# Side-chain substitutions in a minibinder against a bacterial trypsin-like serine protease

The target was a bacterial trypsin-like serine protease, or possibly one domain of it.

Target sequence: METMKIKVTKAEWDLRAKTKFLRVDGIVMVDSFDDEVIAEQDEDHAVNEKILTINIAINPSGGPKQRQPLPFHFVRMTDGCEPWTHIQAKDRSGTSVNYPITKISYA

Starting binder sequence: NLLKNILEGVKMTKEEFLKIAKKNGLTKLEGFSEDQLVLYRGKKYAAYRAFRKRAYVLSYVNPKLKTFSGSPAPSLEYLDEALKQ

Folding the sequences together gives this model.
Amino acid sequence: METMKIKVTKAEWDLRAKTKFLRVDGIVMVDSFDDEVIAEQDEDHAVNEKILTINIAINPSGGPKQRQPLPFHFVRMTDGCEPWTHIQAKDRSGTSVNYPITKISYA
Amino acid sequence: NLLKNILEGVKMTKEEFLKIAKKNGLTKLEGFSEDQLVLYRGKKYAAYRAFRKRAYVLSYVNPKLKTFSGSPAPSLEYLDEALKQ
Repeated sequence: METMKIKVTKAEWDLRAKTKFLRVDGIVMVDSFDDEVIAEQDEDHAVNEKILTINIAINPSGGPKQRQPLPFHFVRMTDGCEPWTHIQAKDRSGTSVNYPITKISYA
Repeated sequence: NLLKNILEGVKMTKEEFLKIAKKNGLTKLEGFSEDQLVLYRGKKYAAYRAFRKRAYVLSYVNPKLKTFSGSPAPSLEYLDEALKQ
């Protein structure tokens, strides 16, 4: 299994509405267009409370091999009180990228 | 722009999303808001994000943590085909 290449392109914590959320967008290199990219929060291996860890996994489809980027989109609804400053996107090998969270609120 | 739709998803109205979701038998998953609407049938999940006017085919939903993830739908036809099964 090749090491995944994860690129995070956006991490925004939108606090403007009653329903607040954190969104994370990125791309992951996959072997087939039909592969499934799974991004889930890791509650068990958090290094500290300021970092939200997201595990990125690929569920292979067995389809035609053509390495290509696929977008992923992660959303966590929140109360807005969490101490997060960064997200960490981590693959199965433990290779990770850290990305700062941009808070968006009414001025 | 076909590439932009692949990366960001096609813009669609809530009505267009709901038409496809109803056609494919999806029902509302409680615990999410109208701005982050999540629908499902069995293990098939889709979301509509009202502020983005985009639909997403979901590969992961955790109602306890109120999280989901997936990929943006690049077209209405893609969304329909993804949910059809």

All structures and binding outcomes here were computed predictions, with no laboratory measurement to back them.

Design 1. The substitution L7->Y put an aromatic ring in the binder's first helix. The starting design could not be placed reliably on the target, so the leucine had no known partners. Predicted affinity stayed about the same, and the start remained the running best. The variant's position was also uncertain, leaving no contacts to interpret.

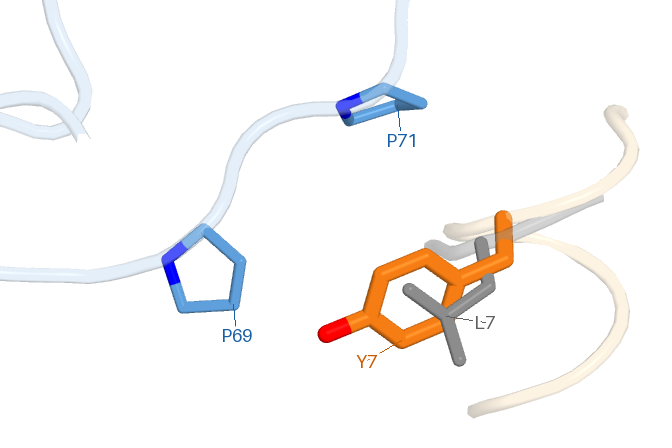
L7->Y near target P69 and P71, with the old side chain in gray, the new one in orange and target residues in blue. Throughout, dashed lines are the polar contacts of just the one model drawn; the text follows the consensus of the predictions, so the two can differ.

Design 2. One position earlier in that helix, I6->V shortened an isoleucine whose contacts were likewise unknown. This was expected to leave affinity essentially unchanged, and it was not kept. No dependable binding arrangement emerged. Both residues are branched and nonpolar, so the exchange probably offered the target nothing new.

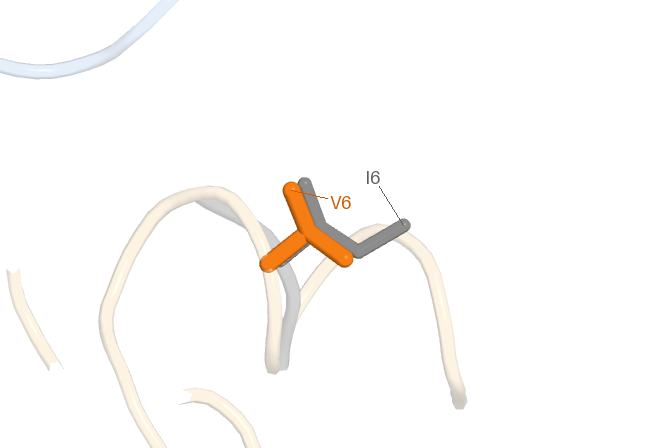
I6->V, with no target residue close enough to be drawn.

Design 3. In the binder's third helix, D80->E lengthened an acidic side chain that had no assignable partner. The prediction showed little difference from the start, which stayed the running best. Placement on the target remained unresolved. Keeping the charge while adding one methylene group is a mild change, which may explain the indifference.

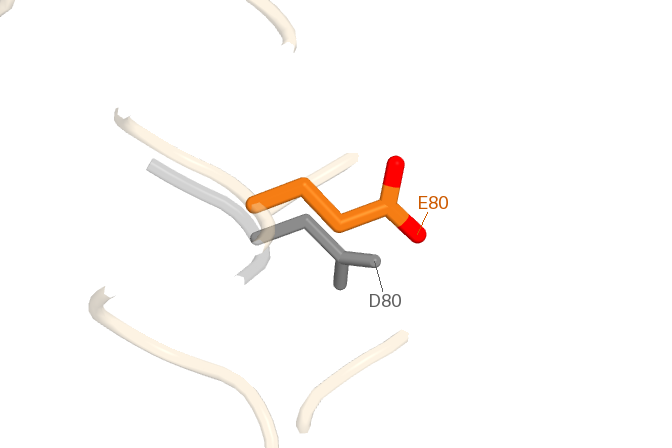
D80->E, with no target residue near enough to appear.

Design 4. L7->A cut the binder's leucine 7, still without defined contacts, down to a methyl group. The substitution was expected to reduce affinity and was dropped. Neither design had a trustworthy complex, so contacts could not explain the loss. Since tyrosine had been tolerated here, some bulk may have been useful, perhaps for packing the helix.

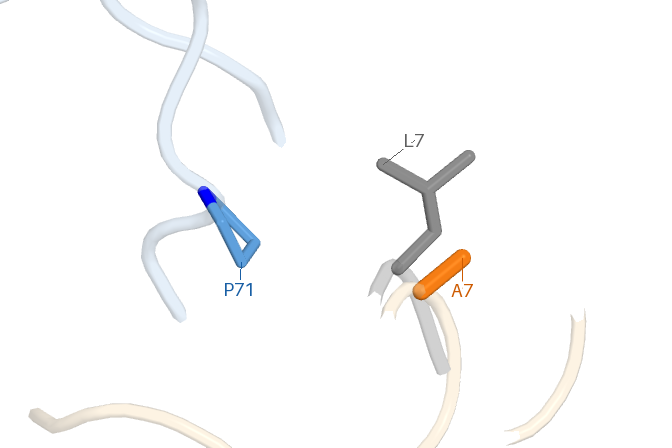
L7->A beside target P71.

Design 5. L65->K exchanged a nonpolar residue in a binder loop for a positively charged one. What the leucine touched in the starting design was unknown. Expected affinity fell, and leucine was retained. The variant also lacked a settled position, so any explanation, such as the loss of a useful hydrophobic surface, remained a guess.

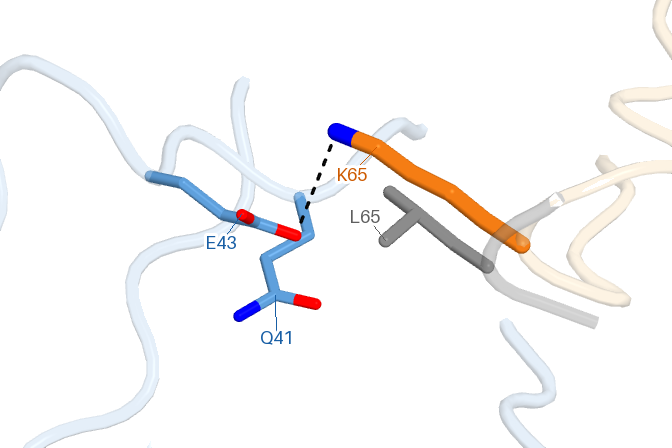
L65->K with target Q41 and E43.

Design 6. I6->Y replaced the first-helix isoleucine, which had no established contacts, with a ring carrying a hydroxyl group. This was expected to enhance affinity greatly, and the design became the running best. The binder now took a well-defined position, in which Y6 rested against target P71 and hydrogen-bonded to the backbone of target P69. Aromatic rings pack well on proline, and a hydrogen bond adds a directional constraint. Tyrosine plausibly supplied an anchor that neither isoleucine nor valine could provide.

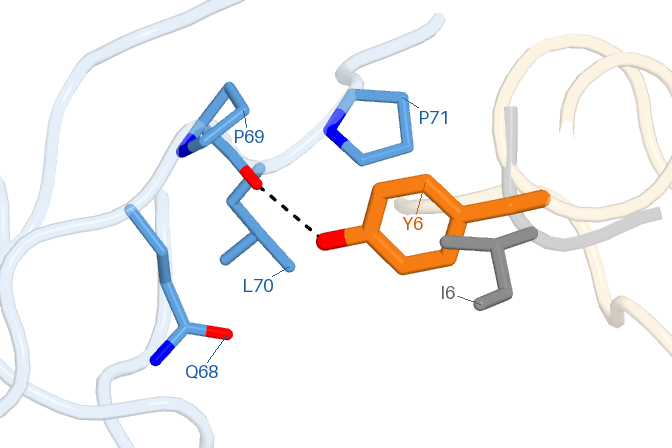
I6->Y alongside target Q68, P69, L70 and P71.

Design 7. With Y6 carried forward, S71->Y enlarged a residue in the binder's fourth strand. The serine had formed a hydrogen bond with the backbone of target P71. A large reduction in affinity was predicted, and the substitution was discarded. The binder could no longer be positioned with confidence. A likely reason was that a broad, rigid ring did not fit where this strand ran close to the target.

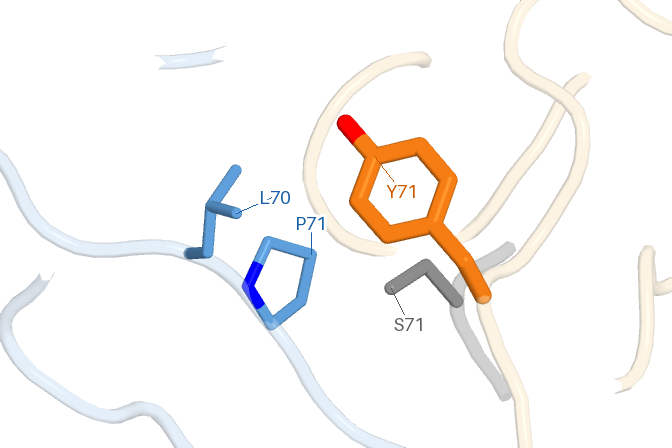
S71->Y next to target L70 and P71.

Design 8. F68->Y added a hydroxyl to another fourth-strand residue. Binder F68 had packed against target V75, and their backbones had shared a hydrogen bond. Affinity was expected to hold roughly steady, so phenylalanine stayed. Y68 preserved both interactions. Elsewhere, binder Y60 gained packing with target I38 and a hydrogen bond to target E40, while binder R49 lost contact with V75. The ring common to both residues probably did the useful work at position 68.

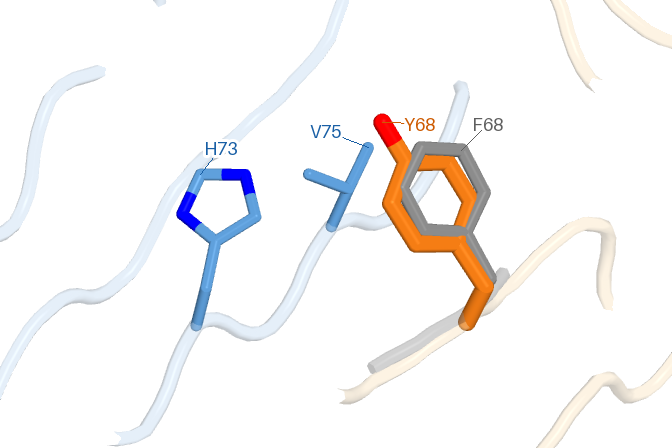
F68->Y with target H73 and V75.

Design 9. S71->R put a long, flexible, positively charged side chain in place of the serine that hydrogen-bonded to the backbone of target P71. The substitution was expected to enhance affinity by a wide margin, and R71 joined Y6 in the running best. Arginine packed against P71 without keeping the hydrogen bond. Binder Y6 gained a hydrogen bond to target Q68, and binder Y78 met target F33. Meanwhile, binder R49 stopped packing against target H73 and V75, and binder L65 lost a backbone hydrogen bond to target R76. Arginine formed no salt bridge with the target, so the benefit may have come from the interface resettling once serine was gone.

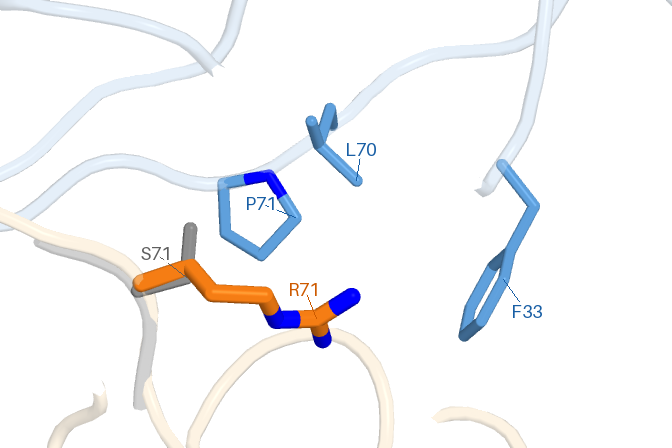
S71->R among target F33, L70 and P71.

Design 10. R71->F swapped the binder arginine lying against target P71 for a nonpolar ring. Predicted affinity dropped sharply, and arginine was kept. No reliable complex remained. Phenylalanine lacks tyrosine's hydroxyl yet fared much as tyrosine had, which pointed to the ring itself as the difficulty.

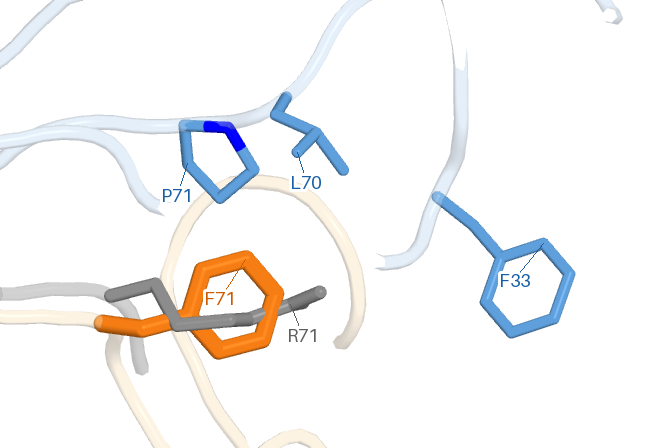
R71->F with target F33, L70 and P71.

Design 11. S69->Q lengthened a polar residue in the binder's fourth strand. The serine had nestled against target A39 and F74 and hydrogen-bonded to the A39 backbone. The change was expected to reduce affinity greatly and was not adopted. Glutamine kept those interactions, added a hydrogen bond to the backbone of target V37, and reached target I38 and H73. Binder R49 regained target V75, but binder R71 lost its packing with target P71. The larger residue may have wedged the strand out of its preferred position, a reminder that extra contacts need not mean a better fit.

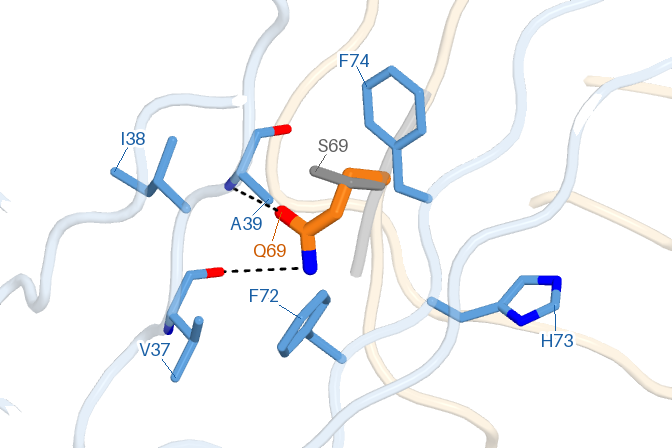
S69->Q amid target V37, I38, A39, F72, H73 and F74.

Design 12. R71->W introduced the largest aromatic side chain where binder R71 had touched target P71. A steep loss of affinity was expected, leaving the running best as it was. Once again the binder's placement became uncertain. Tyrosine, phenylalanine and tryptophan had now behaved alike, suggesting that this site could accommodate a flexible chain but not a rigid ring, even though the same proline suited binder Y6.

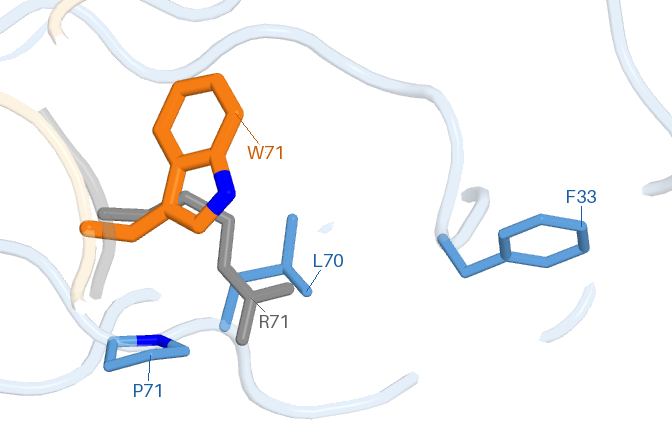
R71->W near target F33, L70 and P71.

Design 13. R49->E reversed a charge in the binder's second strand. The arginine had packed against target F21 and hydrogen-bonded to target H73, while sitting close to the positive charge of target R23. This substitution was expected to enhance affinity, and it was carried forward with Y6 and R71. Glutamate kept the F21 contact, packed against R23 and formed a salt bridge with it. Binder D35 also gained contact with target A17, and binder Q36 with target V75 and M77, while binder S59 lost its hydrogen bond to the backbone of target V37. Turning repulsion into attraction probably outweighed both the lost hydrogen bonds and the new proximity to negatively charged target D14.

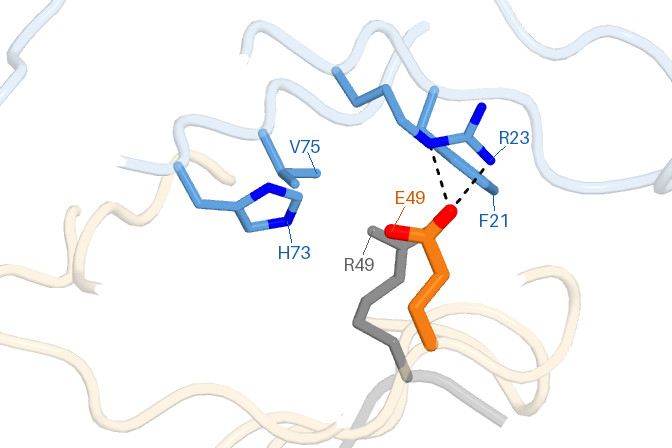
R49->E with target F21, R23, H73 and V75.

Design 14. R71->A removed most of the binder side chain that lay against target P71. No appreciable change in affinity was predicted, and the running best kept arginine. Alanine only grazed P71, and binder S59 recovered its hydrogen bond to the backbone of target V37. Arginine's charge and reach therefore seemed dispensable, at least with E49 present. This fitted the idea that replacing serine with a residue lacking a ring had mattered more than any specific arginine contact.

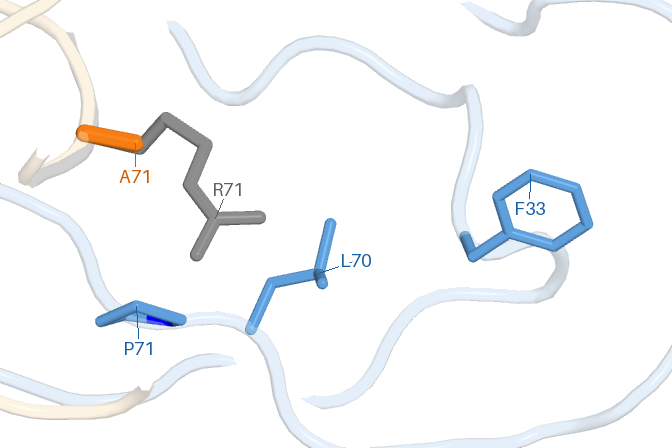
R71->A beside target F33, L70 and P71.

Design 15. P72->F replaced a proline in the binder's fourth strand that had packed against target P71. The exchange was expected to reduce affinity, so proline stayed. Phenylalanine leaned on target H73 instead. Binder L7, S33 and D35 gained contacts with target P71, M77 and F21, respectively, while binder D35 left target A17 and binder Q36 left target V75. Binder Y6 also lost its hydrogen bond to the backbone of target P69. The compact, constrained proline may have helped hold the geometry on which that anchor depended.

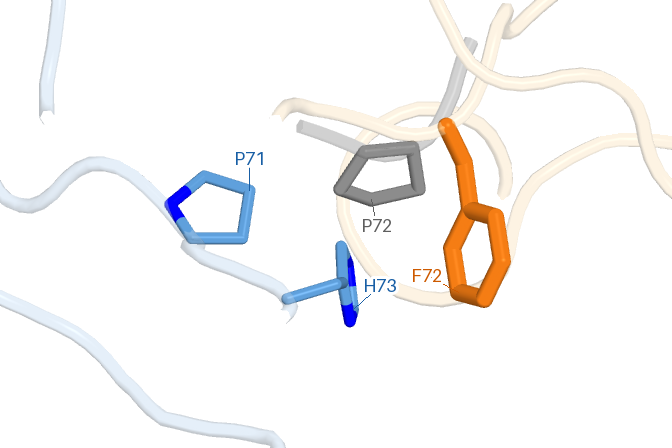
P72->F with target P71 and H73.

Design 16. F68->D placed a short acidic residue where binder F68 had covered target V75 and paired with its backbone. Expected affinity declined severely, and the design was set aside. It gave no credible binding position from which to read new contacts. Given the tolerance for tyrosine, this site probably needed a sizeable nonpolar surface. Aspartate is also costly to bury and tends to be a poor strand former.

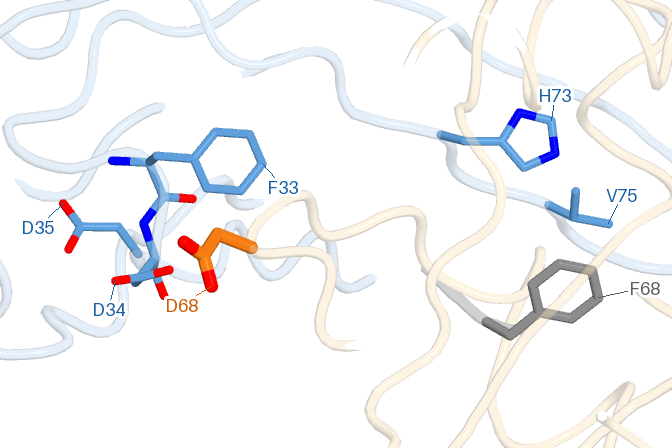
F68->D laid onto the earlier design's pose, with target F33, D34, D35, H73 and V75.

Design 17. S69->R introduced a long, charged side chain in place of the binder serine that touched target A39 and F74 and bonded to the A39 backbone. The substitution was expected to reduce affinity markedly, and serine was retained. The complex became too uncertain to describe. Because neutral glutamine had also fared poorly, limited space was a likelier explanation than charge alone.

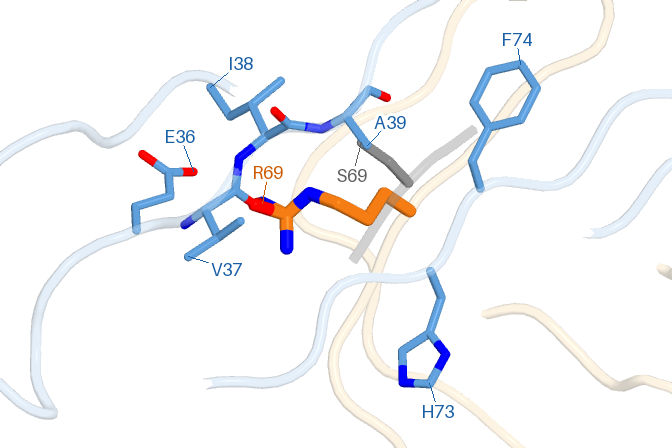
S69->R amid target E36, V37, I38, A39, H73 and F74.

Design 18. F51->Y added a hydroxyl to a binder loop residue that had packed against target R16, A17 and F21. Predicted affinity was about level with that of the running best, which stayed unchanged. Tyrosine held on to R16 and A17 but lost F21, while binder S59 regained its hydrogen bond to the backbone of target V37. These small differences may have offset each other.

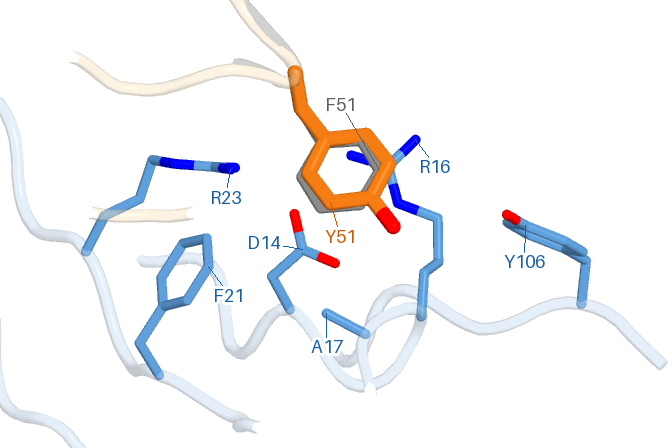
F51->Y with target D14, R16, A17, F21, R23 and Y106.

The best design overall was design 13, carrying I6->Y/R49->E/S71->R. Together these substitutions were expected to enhance affinity greatly over the start, and the interface was predicted with confidence.

Final binder sequence: NLLKNYLEGVKMTKEEFLKIAKKNGLTKLEGFSEDQLVLYRGKKYAAYEAFRKRAYVLSYVNPKLKTFSGRPAPSLEYLDEALKQ

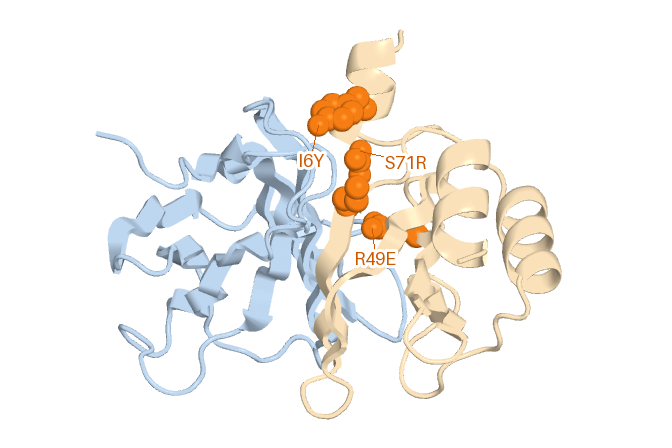
The whole final complex, with the target in pale blue, the binder in pale orange and side chains that differ from the start as orange spheres.

The predictions favored a binder that paired a strand with the target, through backbone hydrogen bonds from binder K66, F68 and G70 to target M77, V75 and H73, respectively. Along that strand, they preferred an aromatic ring at binder position 68, a small serine at 69, arginine or alanine at 71, and proline at 72. Tyrosine at binder position 6 appeared to anchor the first helix, packing against target F33 and P71 and hydrogen-bonding to the backbone of target P69.

Elsewhere, the models favored an acidic residue at binder position 49, facing target R23, and accepted phenylalanine or tyrosine at 51, against target R16 and A17. Binder R52 formed salt bridges with target E12 and D25, although its contribution was never tested. The predictions argued against aspartate at binder position 68, long side chains at 69, aromatic rings at 71 and phenylalanine at 72, and, in the starting design, against alanine at 7 and lysine at 65.